Side-chain changes in a nanobody designed against a Spirosoma DUF1871 protein

The target was a DUF1871 domain-containing protein from Spirosoma.

Target sequence: MIRLGELRNQIYESIDTLLWEEWDPIAINNIAPRDEYQSYTPQLYSLAINGAAIDEVADALLRIEQEKMGLDGDSQHCRAVAEKIVAVTKKLALG

Starting nanobody, numbered sequentially along the chain: QVQLQESGGGLVQAGGSLRLSCAASGSISNFGAFGWYRQAPGKEREFVAAIARQGYAIYADSVKGRFTISRDNAKNTVYLQMNSLKPEDTAVYYCAVSTAPRGGEGYWGQGTQVTVSS

This is the structural model for those sequences.
């Protein structure tokens, strides 16, 4: 069993990695600096640790695509990433 | 295989403009994002700009408002319009490309020299 602070750090870092590796809605993770999506991590982390449903996390990702990036938005991809965010949060919390 | 050919570099006076081009070619037909990096003598390579396939552009703070990145997907070519050039912009400019819209590999060109005189 890890300490609570280490658990929260692991969840935060896992979400940060999912945004870079899996979400990457503009497909720049081979070219752009690693920190491009890091401003969004706190929002998704907060949803995840507070037990948000997959649909809530997916909607948050979709809004970022539409409102911050000006994209039409890929609901199916956002849902797939949201499932991973929720799953990793649950996995680490159960320990 | 991916080949990148940068062009458009040269010598320009401060306040001037240059337009860099980079054409990507090879056995791959669906390139992802393009980018530009630069390296001044004795310094580490630094990010300048990137553009997603959909046209969303990202800039380093040091060039924002002065440089514009654009792309022509039909020609697999990326451009960098550099305005209001300063001596600190002097560097070798490298084109970069991702080989796929997702999960691709990044490739670098050989670079083109930009020299801004005071």
């Amino acid at each position: 069993m890890i300490r609570l602070g280490e658990l929260r750090n692991q969840i935060y870092e896992s979400i940060d990695t999912l945004l870079w590796e899996e979400w990457d809605p503009i497909a720049i993770n081979n070219i752009a600096p690693r920190d491009e999506y890091q401003s969004y991590t706190p929002q998704l982390y907060s949803l995840a640790i507070n037990g948000a449903a997959i649909d809530e996390v997916a909607d948050a990702l979709l809004r970022i695509e539409q409102e911050k990036m000006g994209l039409d938005g890929d609901s199916q991809h956002c849902r797939a990433v949201a499932e991973k965010i929720v799953a990793v949060t649950k996995k680490l919390a159960l320990g | 295989q991916v080949q990148l050919q940068e062009s458009g570099g040269g010598l320009v006076q401060a306040g001037g403009s240059l337009r860099l081009s980079c054409a990507a070619s090879g056995s791959i037909s669906n390139f992802g994002a393009f980018g530009w990096y630069r390296q001044a003598p004795g310094k580490e390579r630094e990010f300048v700009a990137a553009i997603a396939r959909q046209g969303y552009a990202i800039y380093a703070d040091s060039v924002k408002g002065r440089f514009t990145i654009s792309r022509d997907n039909a020609k697999n070519t990326v451009y960098l319009q550099m305005n209001s050039l300063k001596p600190e912009d002097t560097a070798v400019y490298y084109c970069a490309v991702s080989t796929a819209p997702r999960g691709g590999e990044g490739y670098w060109g050989q670079g083109t020299q930009v020299t801004v005189s005071s």

All structures and binding effects described here are model predictions, not experimental findings.

The first candidate changed the binder's serine 98 to methionine in CDR3, where the serine hydrogen-bonded to target Asn30. Predicted binding was weaker. Met98 packed against target Asn30 and Ile31 without the hydrogen bond, suggesting that nonpolar contact did not replace the polar one.

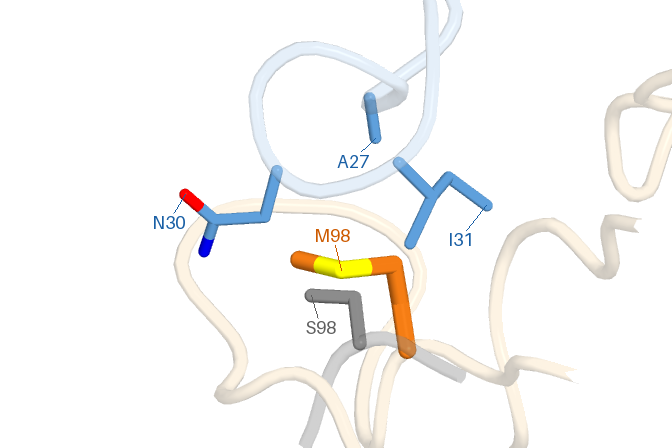
Serine 98 to methionine beside target Ala27, Asn30 and Ile31, with the old side chain gray, the new one orange and target residues blue. Dashes in these pictures mark polar contacts in a single prediction; a bond that most other predictions lack is treated as absent in the text.

Serine 98 to isoleucine was then paired with arginine 102 to leucine, also in CDR3. Ser98 bonded to target Asn30, while Arg102 hydrogen-bonded to target His77 and the backbone of Trp23 and Asp24. The calculation strongly disfavored the pair and gave no reliable pose. Neither new side chain can hydrogen-bond, a likely cause, although their effects could not be separated.

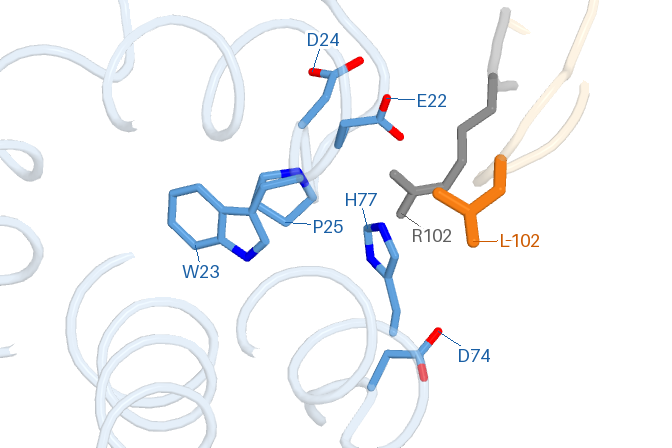
Arginine 102 to leucine near target Trp23, Asp24 and His77.

Another candidate combined glycine 32 to alanine in CDR1 with glutamate 105 to aspartate in CDR3. The glycine had no consistent target contact, and the glutamate only grazed target Asn30. Predicted binding was essentially unchanged, and the starting design was retained. The new alanine brushed target Ile26 and Ala27, Asp105 remained peripheral, and gains and losses elsewhere may have balanced.

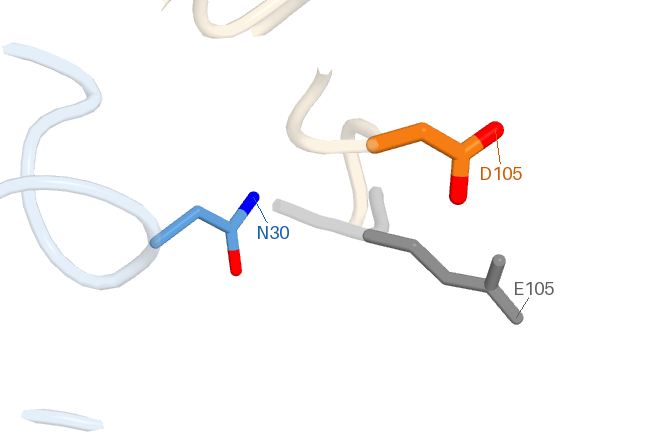
Glutamate 105 to aspartate beside target Asn30.

In CDR2, tyrosine 56 to valine was tested with isoleucine 58 to tyrosine. Tyr56 lay against target Ile26 and Met69, and Ile58 against target Glu36. Predicted binding was much weaker, and the binder could not be placed with confidence. Valine may have been too short to cover the hydrophobic pair, or tyrosine too bulky at 58.

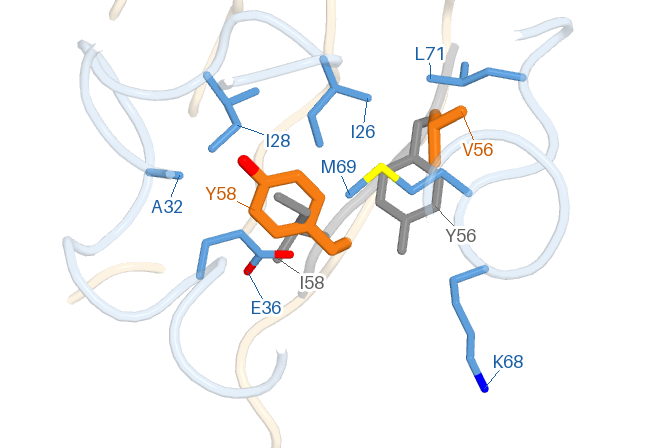
Tyrosine 56 to valine and isoleucine 58 to tyrosine, laid onto the earlier pose near target Ile26, Glu36 and Met69.

Glutamine 54 to glutamate in CDR2 was combined with serine 98 to aspartate. Gln54 packed against target Leu71, and Ser98 bonded to target Asn30. The calculation favored this candidate, which became the best design so far. Asp98 kept the hydrogen bond and added packing against target Asn30 and Ile31, whereas Glu54 only brushed target Ile26. A carboxylate is a good acceptor for an asparagine amide, which may explain the gain, but neither change was tested alone.

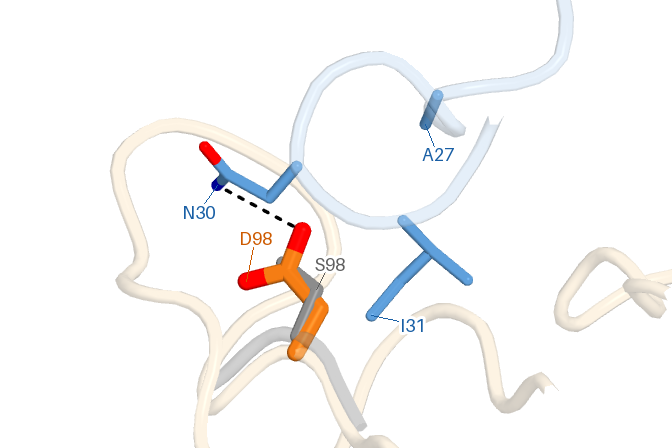
Serine 98 to aspartate beside target Ala27, Asn30 and Ile31.

On this background, tyrosine 56 to phenylalanine accompanied aspartate 98 to asparagine. Tyr56 covered target Ile26 and Met69, and Asp98 engaged target Asn30 and Ile31. The pair was disfavored by the calculation. Both new residues kept those contacts, and Asn98 added a bond to the target's Ala27 backbone. However, binder Ala33 lost its packing on target Ile28 and Ile31, and Arg102 its bond to the target's Asp24 backbone, so the cost may have been indirect.

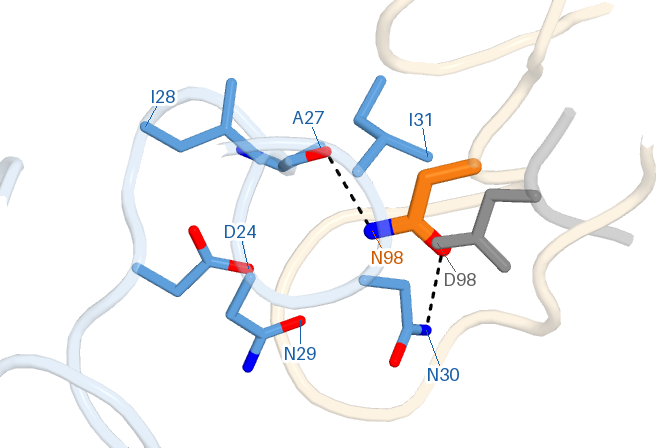
Aspartate 98 to asparagine near target Ala27, Asn30 and Ile31.

Aspartate 98 to isoleucine was tested alone, replacing the side chain bonded to target Asn30. Predicted binding was much weaker than for the best design so far. Ile98 still packed against target Asn30 and Ile31 but could not hydrogen-bond, which, as with methionine, pointed to a need for a polar partner here.

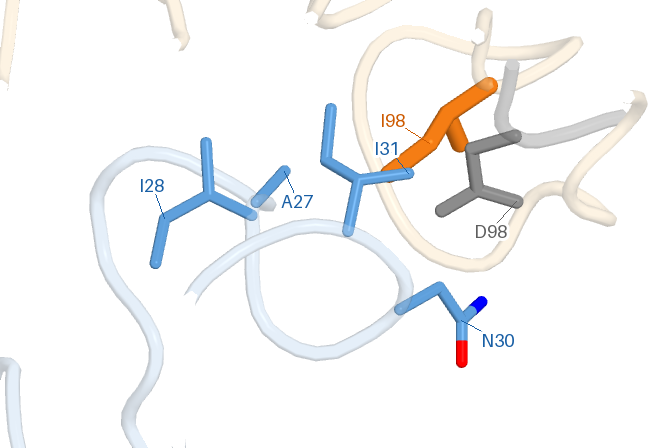
Aspartate 98 to isoleucine near target Ala27, Asn30 and Ile31.

Aspartate 98 to asparagine was next paired with arginine 102 to histidine. Asp98 bonded to target Asn30, while Arg102 formed a salt bridge and a backbone hydrogen bond with target Asp24 and rested on Ala27. The calculation disfavored this combination. Asn98 bonded to the target's Ala27 backbone instead of Asn30, and the shorter, largely neutral His102 only packed against target His77. Either loss of polar contact could have been responsible.

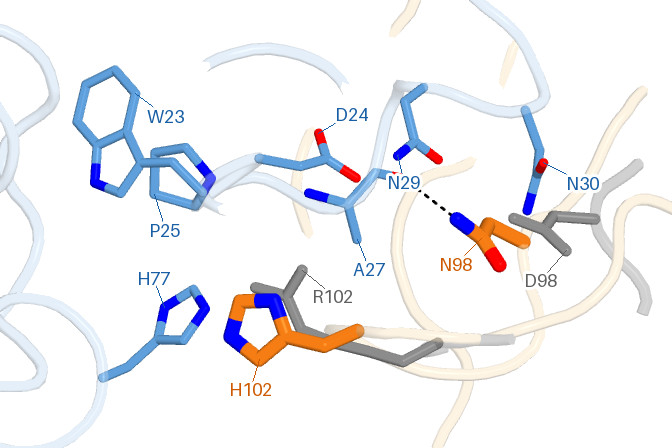
Aspartate 98 to asparagine and arginine 102 to histidine near target Asp24, Ala27, Asn30 and His77.

The change of alanine 50 to arginine concerned a CDR2 residue in light contact with target Ile31. It was strongly disfavored by the calculation, and no dependable pose emerged. A long, charged side chain probably could not fit beside this hydrophobic target residue.

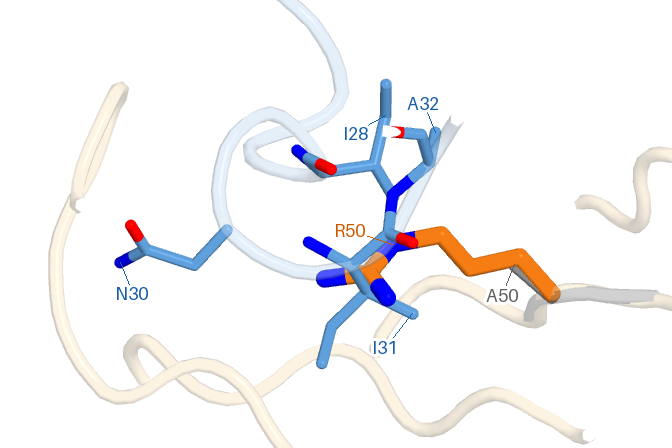
Alanine 50 to arginine, laid onto the earlier pose near target Ile31 and Ala32.

Glycine 35 to arginine altered a CDR1 position that also lay at the edge of target Ile31. Predicted binding was far weaker, with the binder's placement uncertain. The glycine may have left room for Ile31 that arginine filled.

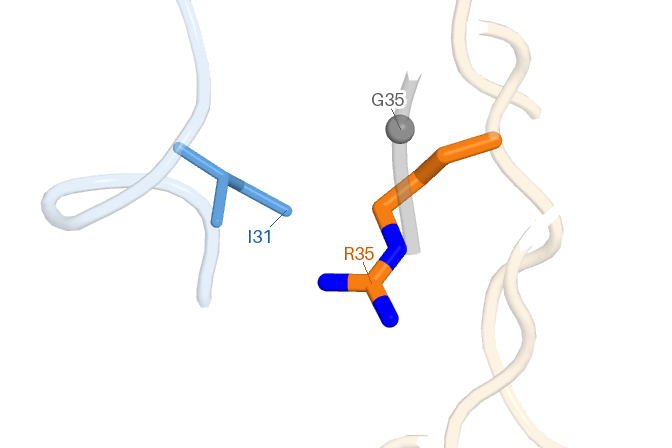
Glycine 35 to arginine beside target Ile31.

A further candidate changed aspartate 98 to proline, at the contact with target Asn30 and Ile31. The calculation strongly disfavored it and produced no trustworthy complex. Proline lacks a polar side chain and restricts the backbone, so it may have both removed the hydrogen bond and distorted CDR3.

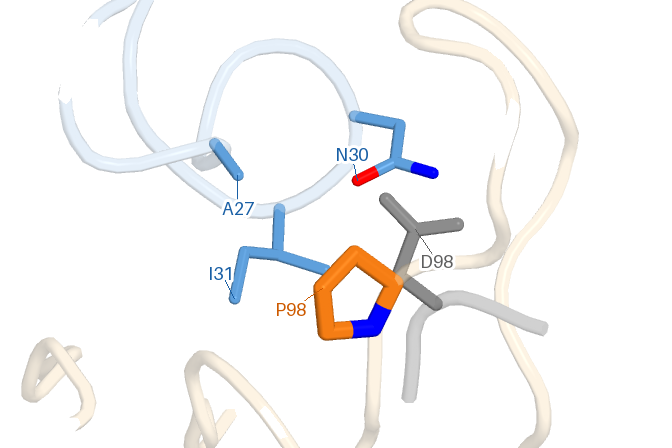
Aspartate 98 to proline near target Ala27, Asn30 and Ile31.

Alanine 52 to valine enlarged a CDR2 side chain that packed against target Ile26. Much weaker binding was predicted, without a well-defined pose. The fit was probably too close to admit two more methyl groups.

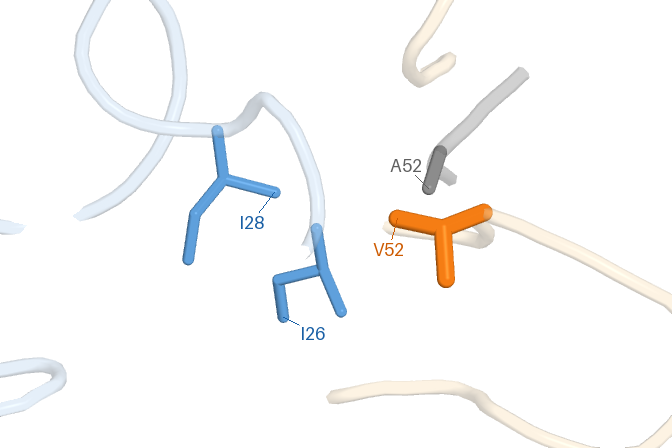
Alanine 52 to valine beside target Ile26 and Ile28.

In CDR3, proline 101 to arginine replaced a residue that just reached target Ala27. Predicted binding was stronger, and this candidate became the best design so far. Arg101 packed against Ala27, suggesting that its longer side chain made fuller contact with the target loop.

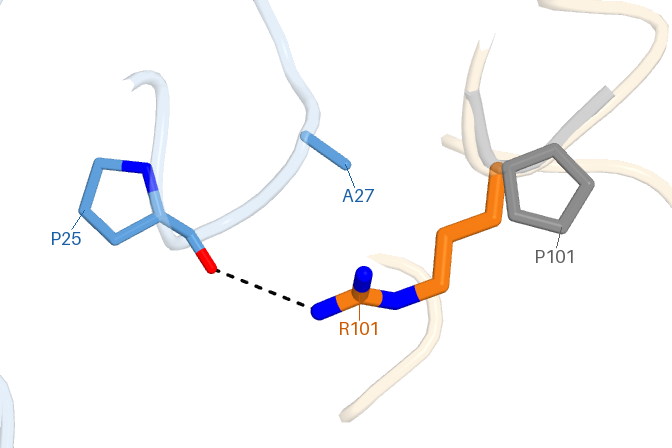
Proline 101 to arginine near target Pro25 and Ala27.

Glutamate 105 to leucine was made on that design, at a position only grazing target Asn30. The calculation showed no clear preference, and the change was not kept. Leu105 was equally peripheral, consistent with a position that contributed little whether acidic or hydrophobic.

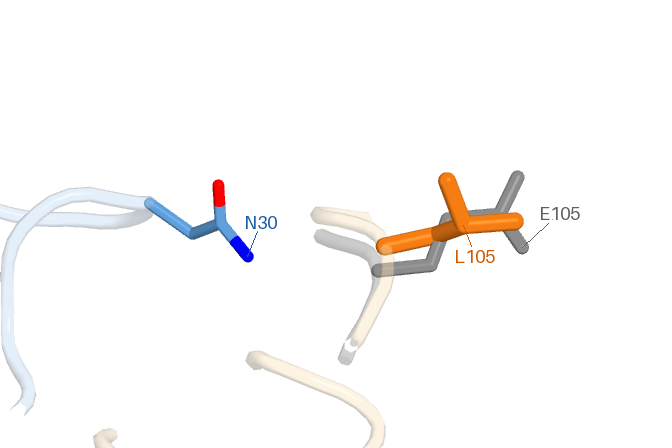
Glutamate 105 to leucine beside target Asn30.

Tyrosine 56 to tryptophan was combined with isoleucine 58 to serine, at the contacts with target Ile26 and Met69 and with target Glu36, respectively. Predicted binding fell sharply. Trp56 packed against the same residues as tyrosine, and Ser58 gained a hydrogen bond to Glu36. The contacts did not readily explain the decline, although the loss of isoleucine's bulk may have contributed.

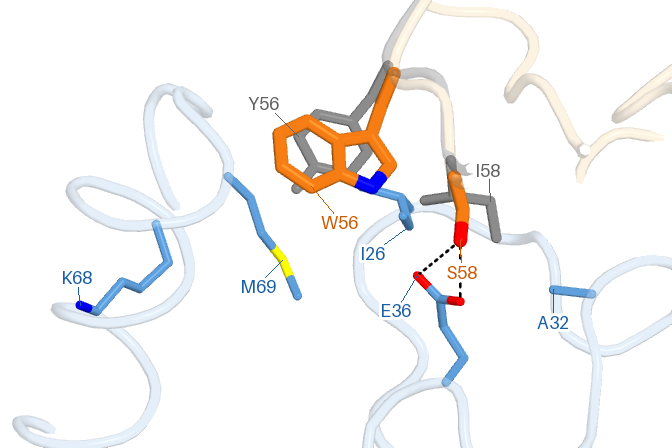
Tyrosine 56 to tryptophan and isoleucine 58 to serine near target Ile26, Glu36 and Met69.

Glutamate 54 to glutamine was paired with isoleucine 58 to glycine. Glu54 brushed target Ile26, and Ile58 packed against target Glu36. The calculation strongly disfavored this candidate, leaving its pose unresolved. Because the starting design accommodated Gln54, removal of the side chain at 58 was the likelier cause, though it was not isolated.

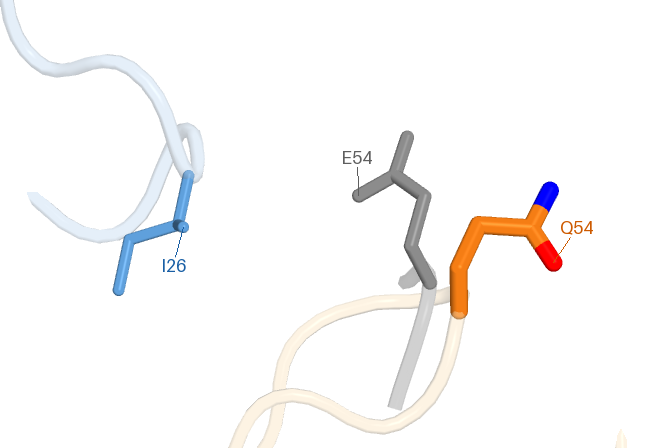
Glutamate 54 to glutamine, laid onto the earlier pose beside target Ile26.

Glycine 106 to valine added a side chain at a CDR3 position with no persistent target contact. The change was favored by the calculation and was kept. Val106 packed against target Asn30 and Ile31, and binder Ile58 gained contact with target Ala32. The valine probably filled unused space beside the target loop.

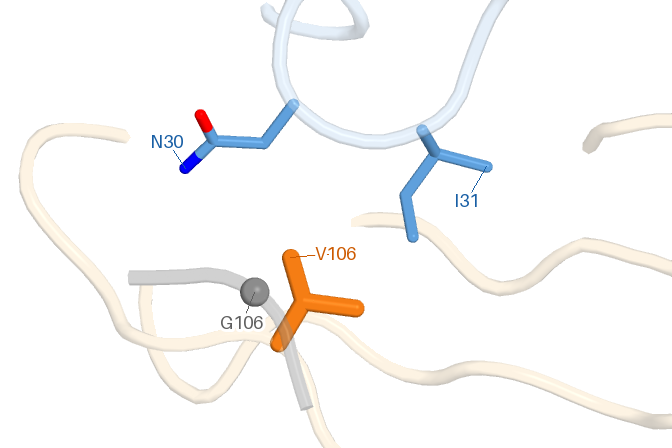
Glycine 106 to valine beside target Asn30 and Ile31.

The best design overall carried glutamine 54 to glutamate, serine 98 to aspartate, proline 101 to arginine and glycine 106 to valine. Its predicted binding was much stronger than that of the starting design, with moderate confidence in the interface.

Final sequence: QVQLQESGGGLVQAGGSLRLSCAASGSISNFGAFGWYRQAPGKEREFVAAIAREGYAIYADSVKGRFTISRDNAKNTVYLQMNSLKPEDTAVYYCAVDTARRGGEVYWGQGTQVTVSS

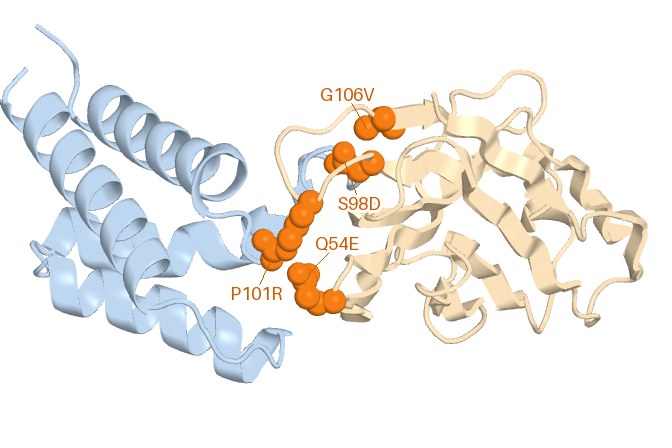
The final complex, with the target pale blue, the binder pale orange and the side chains that differ from the start as orange spheres.

Overall, the predictions favored a binder that enclosed the target loop from Asp24 to Pro33. In CDR3, they preferred a short polar partner for target Asn30 at position 98, with aspartate in the best design, and arginine at 102 opposite target Asp24, although 102 was varied only together with 98. Arg101 reached target Ala27 and the Pro25 backbone, and the small hydrophobic Val106 covered target Asn30 and Ile31. In CDR2, the best design retained aromatic Tyr56 over target Ile26 and Met69 and aliphatic Ile58 against target Ala32 and Glu36, though both were altered only in paired changes. Binder Ala33, Tyr37, Phe47 and Gly104 also contacted the loop but were never varied, while position 105 appeared tolerant. The predictions argued against nonpolar residues at 98, against arginine in place of Gly35 or Ala50 near target Ile31, and against even a modest enlargement of Ala52 beside target Ile26.